# Fitting an antibody to a helical bacterial protein

One aspartate stands out on the UPF0342 protein FC27_GL000006, from Lactobacillaceae. In the starting model, four consecutive residues of the antibody's CDR-H3 loop gather around it, and a light-chain tyrosine adds a hydrogen bond.

Target: MNIYDSANKLEQDLRASTEVSDLKLAFEAVKANDLAYKLFDKVQNEQFALQQKQMQGQEITDDDVEQMHKLTDQLQNFQEITNLMEKEKKVDSMMQELNKIISKPIAEIYQC

Starting antibody Fv: VH: QVQLVQSGAEVKKPGASVKVSCKAFGYGFFNPYIHWVRQAPGQGLEWVGWINTDNGNTNYAQKFQGRVTMTRDTSISTAYMELSRLRSDDTAVYYCARSRFLFEALAIWGQGTMVTVSS VL: DIQMTQSPSSVSASVGDRVTIACRASESLFYQLNWYQQRPGKAPQLLIYAVDALDSGVPSRFSGSGSGTDFTLTINSLQPEDFATYYCQQFLMGRATFGGGTKLEIK

The predicted pose of the binder on its target:
């Protein structure tokens, strides 16, 4: 078994994990609430637009940042979006633990 | 345990430039952003900017726009921050840091690089 | 631009005490609030992200809470290693702002 076969197995296990499955279900719940999904989509589109502005060398202004904060603050009005964030925390925590496992052989070489 | 290792201390004169390196060690799933944060002696933390190490895109705090350049060399897993036209108030410890996977929170920090700007 | 105000700027406490540190943002935040610990002579370390999520390995005596503009870091039953400076921080789309810090000293 080579390292890349193990990586493909990990991808399969991630797909089947409780954490990723719960995240998927949470996102489906957001999509099922039309107002929540439209707000989520608007936030994503604004984030992308600001990223494109930066890539083109344009300055991100204080007004851009203020408008982004006001828009993202509205997300807290939706339980589906709050739940999505909680599921994202679980996936993030799992990925952090996986990074520790994967990095361990190399980290041990430099251990003090 | 070391994940980000920075280059050594620098002493510079006003008007000069400094280039600090940040080498990433370890294998894993990372948000591609490397952030730079500085701390003047006895002062708090000040965000300088980030570089996306996948595509080279950058974002700088307005205070540093025009004086800072962030680059990377993916072949050696190293990010760089260069600050030009140095002033005495640029004297600080400069940290590189890496965020968590899904959240913009600086989970892994380099050891810091002291940059001293004096005549 | 968003300003982050921490209070108090310093606090003296004894081992075993419960301490709270406040962070106020000039604009309302949604999940965009982190806490860091910095021991003297060391790099900062992430404690809490997304308001209340503990970073890996952070003891459960640390907790975060808050919403809107007002956020709190709480340390239950202080330990000797908890005497450090604490920073709150917001981050959104390439702009990050740190609070001024709260130095926690042994009484």
């Amino acid at each position: 078994m080579n390292i890349y076969d193990s990586a493909n197995k990990l991808e399969q296990d991630l797909r089947a994990s409780t954490e990723v499955s719960d995240l998927k279900l949470a996102f489906e719940a957001v999509k099922a609430n039309d107002l929540a999904y439209k707000l989520f989509d608007k936030v994503q589109n604004e984030q992308f637009a600001l990223q494109q502005k930066q890539m083109q060398g344009q300055e991100i202004t204080d007004d851009d940042v203020e408008q982004m904060h006001k828009l993202t603050d509205q997300l807290q009005n939706f339980q589906e979006i709050t739940n999505l964030m909680e599921k994202e925390k679980k996936v993030d925590s799992m990925m952090q633990e996986l990074n520790k496992i994967i990095s361990k052989p190399i980290a041990e070489i430099y251990q003090c | 345990q070391v994940q980000l290792v920075q280059s050594g201390a620098e002493v510079k004169k006003p008007g000069a430039s400094v280039k600090v390196s940040c080498k990433a060690f370890g294998y894993g799933f990372f948000n591609p952003y490397i952030h730079w944060v500085r701390q003047a002696p006895g002062q708090g933390l000040e965000w300088v900017g980030w570089i996306n190490t996948d595509n080279g895109n950058t974002n700088y705090a307005q205070k540093f726009q025009g004086r800072v350049t962030m680059t990377r060399d993916t072949s050696i897993s190293t990010a760089y921050m260069e600050l030009s036209r140095l002033r005495s108030d640029d004297t600080a410890v400069y940290y590189c840091a890496r965020s968590r996977f899904l959240f913009e929170a600086l989970a892994i920090w380099g050891q810091g690089t002291m940059v001293t700007v004096s005549s | 631009d968003i300003q982050m105000t921490q209070s108090p700027s310093s606090v003296s406490a004894s081992v075993g005490d419960r301490v709270t540190i406040a962070c106020r943002a000039s604009e309302s935040l949604f999940y965009q609030l982190n806490w860091y610990q910095q021991r003297p002579g060391k790099a900062p370390q992430l404690l809490i992200y997304a308001v209340d999520a503990l970073d890996s390995g952070v003891p459960s005596r640390f907790s975060g809470s808050g919403s809107g503009t007002d956020f709190t870091l709480t340390i239950n039953s202080l330990q000797p290693e908890d005497f450090a400076t604490y920073y709150c921080q917001q981050f959104l789309m390439g702009r990050a702002t740190f609070g001024g810090g709260t130095k926690l000293e042994i009484k």

That aspartate is target Asp92. Numbering runs sequentially along each chain, without an antibody scheme. Every verdict on binding rests on a predicted interface, so structures and outcomes are computed, not measured. Each candidate mutates the working design, the best so far, and only improvements carry forward.

## Candidate 1

What does methionine do in place of heavy-chain Asn57, which rests against target Met55 from CDR-H2?

Prediction: The mutation is harmless but brings no gain. Methionine keeps the same partner.

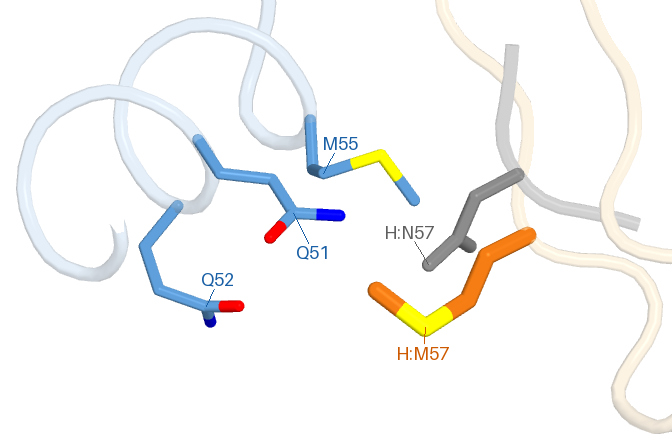
Methionine (orange) in place of heavy-chain Asn57 (gray), with target Gln51, Gln52 and Met55 (blue). Here and below, any dashes link polar atoms that lie close in one sampled model; only those that persist from model to model count as bonds in the text.

## Candidate 2

Light-chain Arg95, in CDR-L3, only grazes target Ile60. How does tryptophan fare in its place?

Prediction: This is a better predicted binder and becomes the working design. Tryptophan lies against target Ile60 and Val65, a nonpolar patch that probably suits a broad ring better than a charge.

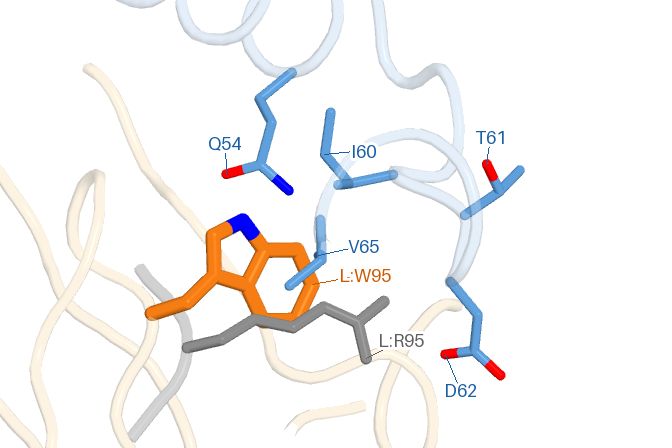
Tryptophan in place of light-chain Arg95, with target Ile60 and Val65.

## Candidate 3

In CDR-H3, heavy-chain Phe101 touches target Met95 and hydrogen-bonds to Asp92 through its backbone. What about tyrosine in its place?

Prediction: Little changes. Both contacts persist, and the hydroxyl finds no target partner.

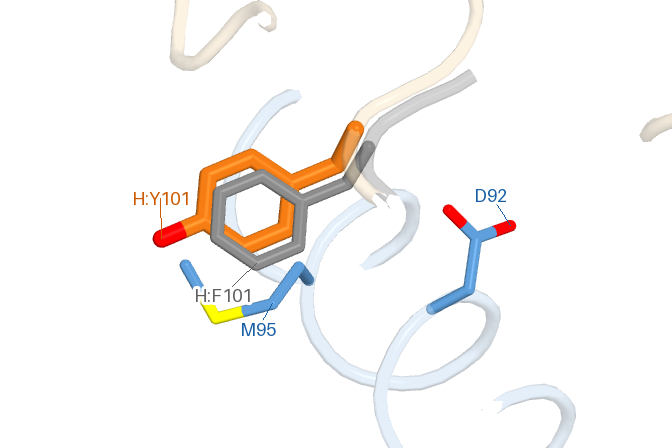
Tyrosine in place of heavy-chain Phe101, with target Asp92 and Met95.

## Candidate 4

What comes of threonine in place of heavy-chain Gly28, a CDR-H1 residue that brushes target Asn99?

Prediction: The effect is neutral. Threonine hardly reaches the target either, though neighboring heavy-chain Tyr27 gains a backbone hydrogen bond to target Ser103.

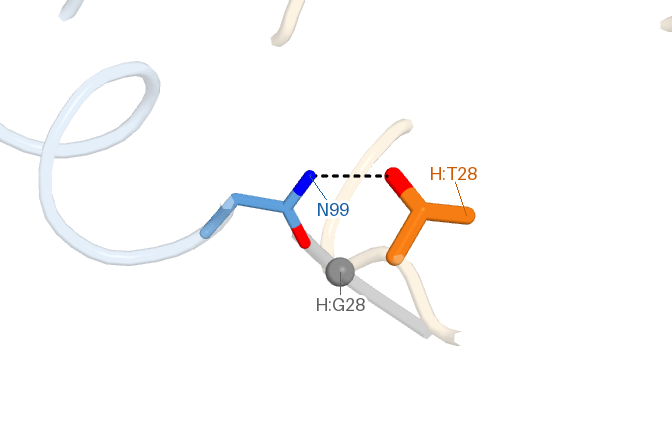
Threonine in place of heavy-chain Gly28, with target Asn99.

## Candidate 5

What about glutamate in place of light-chain Gln90 and proline in place of light-chain Gly94, two CDR-L3 residues without lasting target contacts?

Prediction: The pair is predicted to be helpful, and both join the working design. Glutamate hydrogen-bonds to target His69. Light-chain Met93 gains a backbone hydrogen bond to target Gln47 but leaves Leu50. Proline has no firm contact here, though it may stiffen the loop. Neither mutation can be credited alone.

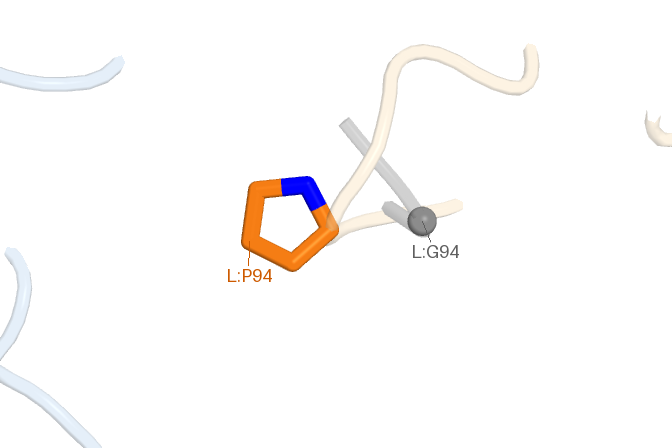
Proline in place of light-chain Gly94.

## Candidate 6

Heavy-chain Arg100 forms a salt bridge with target Asp92, while heavy-chain Phe103 lies against target Glu88, Lys89 and Asp92. What happens with leucine in place of the arginine and aspartate in place of the phenylalanine?

Prediction: This is a far poorer predicted binder, and the model cannot place it reliably. Removing a positive charge while adding a negative one beside two target acids is a plausible cause.

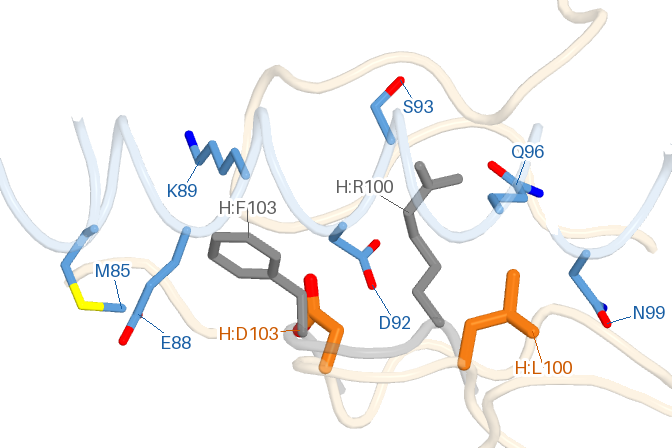
Leucine and aspartate in place of heavy-chain Arg100 and Phe103, with target Glu88, Lys89 and Asp92.

## Candidate 7

Heavy-chain Phe29 currently touches target Asn99, and light-chain Phe30, in CDR-L1, covers target Leu75, Gln76, Ile81 and Met85. How do methionine and leucine, respectively, fare in their place?

Prediction: Together they are predicted to be very harmful. Methionine reaches target Met95, Leu98, Asn99 and Ile102, but leucine meets only Thr72 and Gln76. Uncovering the nonpolar patch may be the cost, although the two effects are not separated.

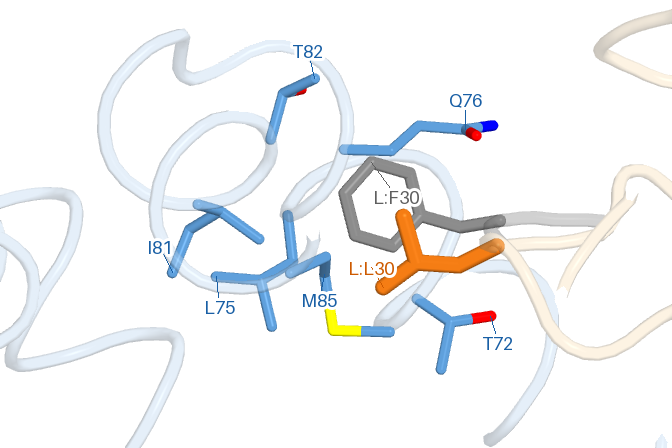
Leucine in place of light-chain Phe30, with target Leu75, Gln76, Ile81 and Met85.

## Candidate 8

Heavy-chain Tyr27, in CDR-H1, has no stable contact, and light-chain Met93 offers just its backbone hydrogen bond to target Gln47. What does phenylalanine do in place of each?

Prediction: The result is a better predicted binder and the new working design. Heavy-chain Phe27 meets target Ile102. Light-chain Phe93 nestles among target Gln47, Leu50, Gln51 and Met68, with a backbone hydrogen bond to His69. Either ring, or both, may help by burying nonpolar surface.

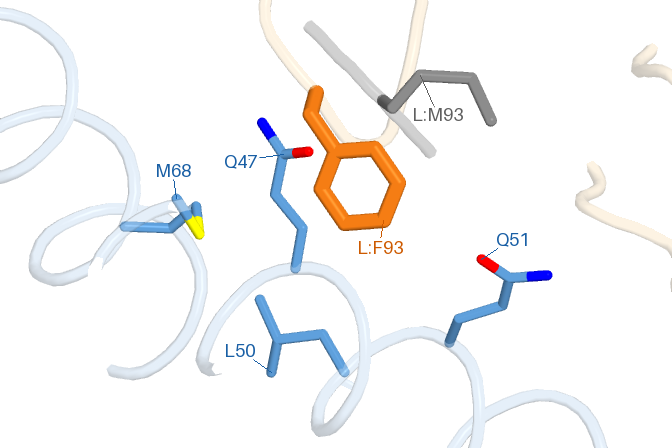
Phenylalanine in place of light-chain Met93, with target Gln47, Leu50, Gln51 and Met68.

## Candidate 9

What about tyrosine in place of light-chain Leu92, which touches target His69 and Thr72, plus serine in place of light-chain Phe93, beside target Leu50 and Met68?

Prediction: Predicted binding is much poorer. Tyrosine keeps leucine's partners, but serine merely skims target Gln47. Losing the phenylalanine's packing is the likelier cause, though tyrosine may contribute.

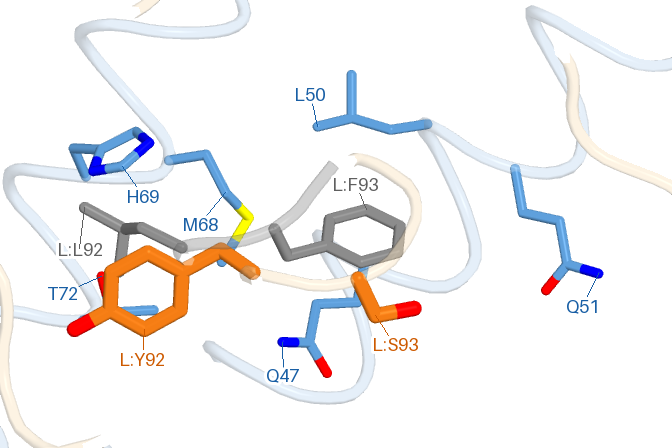
Tyrosine and serine in place of light-chain Leu92 and Phe93, with target Leu50, Met68, His69 and Thr72.

## Candidate 10

How does isoleucine alone fare in place of light-chain Leu92, against target His69 and Thr72?

Prediction: It is predicted to be harmful. Isoleucine trades target Thr72 for Met68, while light-chain Phe93 loses its contact with target Met68 and its bond to His69. Branching nearer the backbone may unsettle this neighbor.

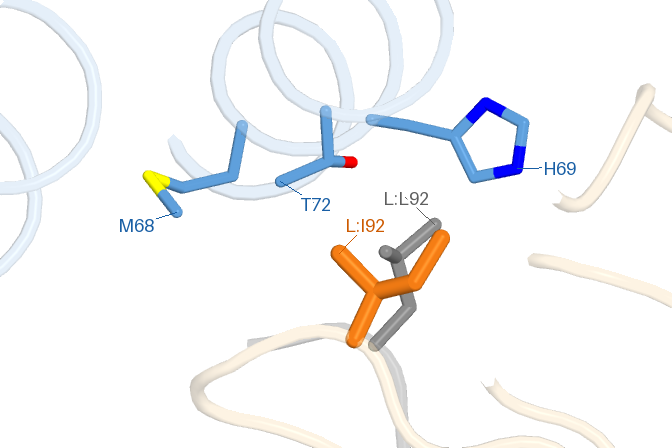
Isoleucine in place of light-chain Leu92, with target Met68, His69 and Thr72.

## Candidate 11

What does serine do in place of heavy-chain Gly28, at the fringe of target Asn99?

Prediction: Like threonine, it makes little difference. The contact stays marginal, and heavy-chain Phe30 slips off target Asn99.

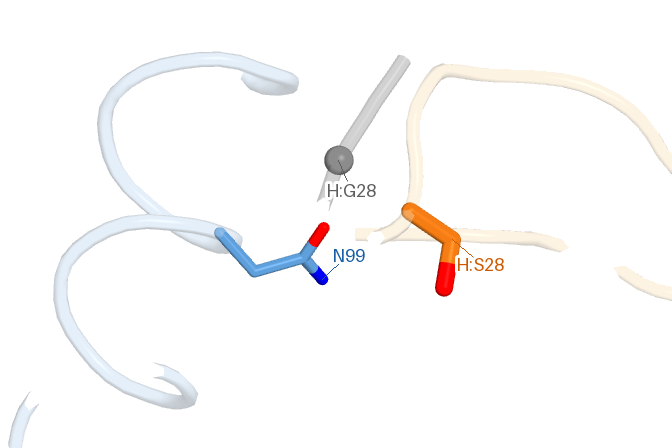
Serine in place of heavy-chain Gly28, with target Asn99.

## Candidate 12

Light-chain Tyr49, a framework residue, hydrogen-bonds to target Asp92. What happens with lysine in its place?

Prediction: This is a much poorer predicted binder, with no dependable binding geometry. Lysine might seem to suit an acid, and there are no reliable contacts to explain the drop.

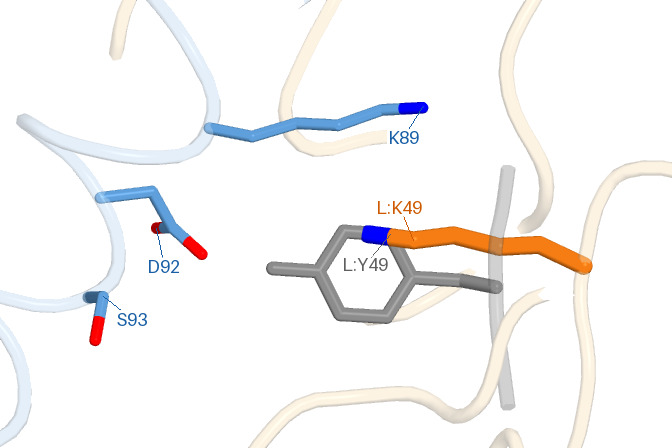
Lysine in place of light-chain Tyr49, with target Lys89, Asp92 and Ser93.

## Candidate 13

What about arginine in place of light-chain Tyr49, the partner of target Asp92, with asparagine in place of light-chain Phe93, by target Leu50 and Met68?

Prediction: The combination is predicted to be very harmful. The antibody shifts, arginine scarcely reaches target Asp92, and asparagine holds nothing. Heavy-chain Phe101 also loses its bond to that aspartate. Both lost rings may help seat the antibody.

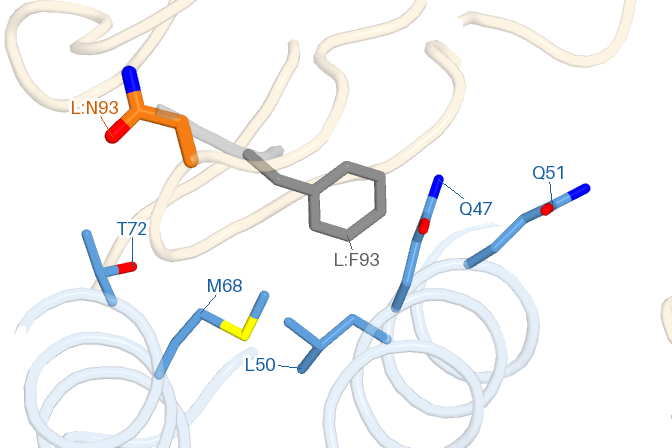
Asparagine in place of light-chain Phe93, with target Gln47, Leu50 and Met68.

## Candidate 14

How does lysine fare in place of heavy-chain Arg100, which pairs with target Asp92?

Prediction: It is harmless, with no advantage. Lysine keeps the salt bridge and hydrogen-bonds to target Gln96, suggesting either positive side chain serves. Light-chain Tyr49 loses its bond to target Asp92, so that bond alone probably does not explain the tyrosine's value.

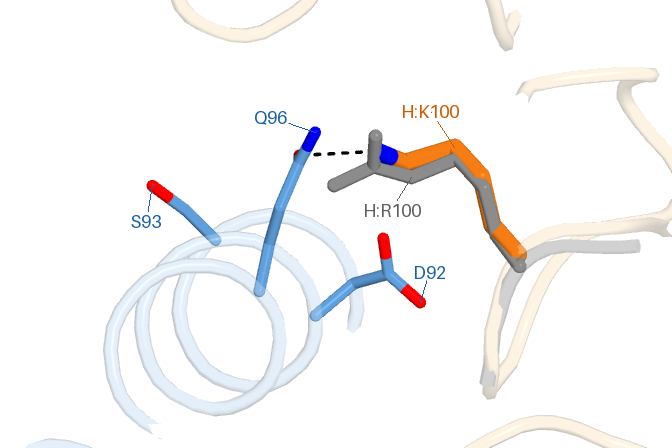
Lysine in place of heavy-chain Arg100, with target Asp92 and Gln96.

## Candidate 15

Heavy-chain Thr58, in CDR-H2, makes glancing contact with target Gln54. What does leucine do in its place?

Prediction: Predicted binding holds level, probably because leucine remains just as peripheral.

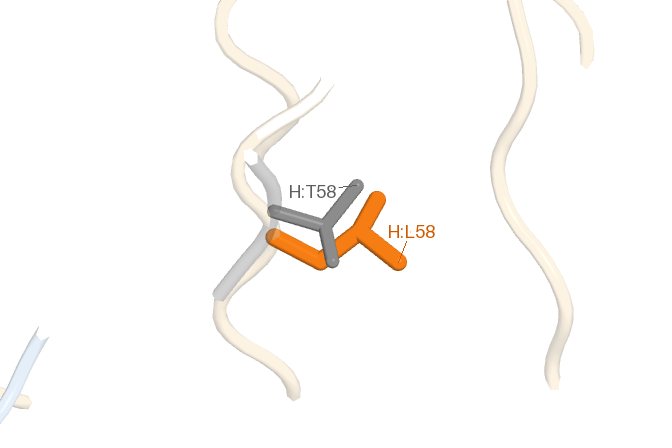
Leucine in place of heavy-chain Thr58.

## Candidate 16

Heavy-chain Leu102 touches target Glu88, Val91 and Asp92, and light-chain Phe30 covers target Leu75, Gln76, Ile81 and Met85. What about tyrosine in place of both?

Prediction: A far poorer predicted binder results. Heavy-chain Tyr102 keeps the old contacts. Light-chain Tyr30 hydrogen-bonds to target Thr82 but leaves Ile81 and Met85. Its hydroxyl may suit that oily patch badly, though either mutation could be responsible.

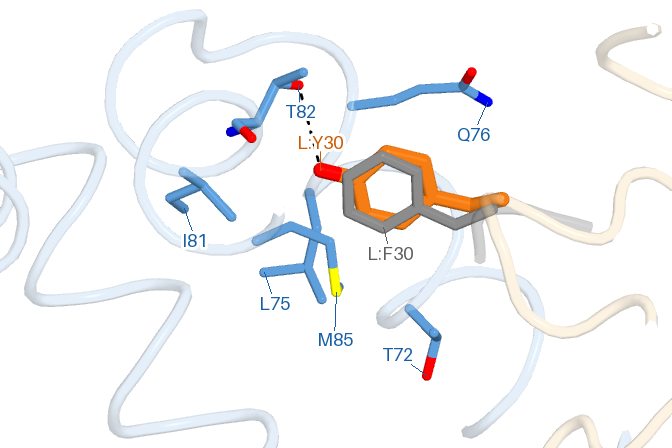
Tyrosine in place of light-chain Phe30, with target Ile81, Thr82 and Met85.

## What this target wants

Candidate 8 is the best overall, a far better predicted binder than the start. It carries heavy-chain Phe27 and light-chain Glu90, Phe93, Pro94 and Trp95.

Final design: VH: QVQLVQSGAEVKKPGASVKVSCKAFGFGFFNPYIHWVRQAPGQGLEWVGWINTDNGNTNYAQKFQGRVTMTRDTSISTAYMELSRLRSDDTAVYYCARSRFLFEALAIWGQGTMVTVSS VL: DIQMTQSPSSVSASVGDRVTIACRASESLFYQLNWYQQRPGKAPQLLIYAVDALDSGVPSRFSGSGSGTDFTLTINSLQPEDFATYYCQEFLFPWATFGGGTKLEIK

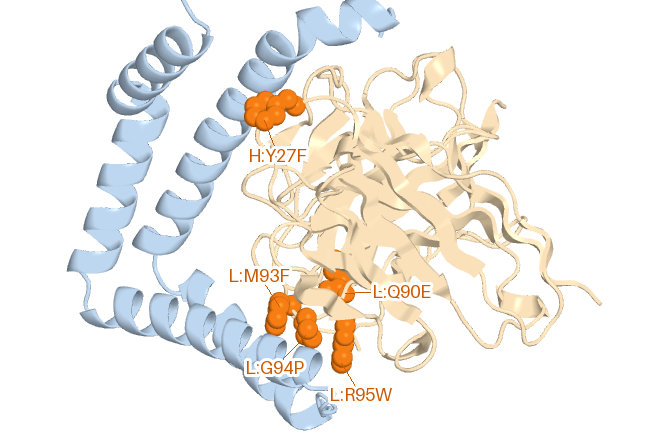
The final complex, with the target pale blue, the binder pale orange and mutated side chains as orange spheres.

Around target Asp92, the predictions favor a positive side chain at heavy-chain 100, backbone hydrogen bonds from heavy-chain 101 and 102, and keeping heavy-chain Phe103 and light-chain Tyr49.

On the nonpolar patches, they favor aromatic rings. The clearest case is light-chain Trp95 against target Ile60 and Val65. Paired mutations also point to phenylalanine at light-chain 93 (target Leu50 and Met68), light-chain 30 (target Ile81 and Met85) and perhaps heavy-chain 27 (target Ile102).

Heavy-chain 28, 57, 58 and 101 tolerate the mutations tried, without gain. The predictions argue against lysine at light-chain 49 and isoleucine at light-chain 92. Less directly, they disfavor small polar residues at light-chain 93, replacing light-chain Phe30, and making CDR-H3 more acidic.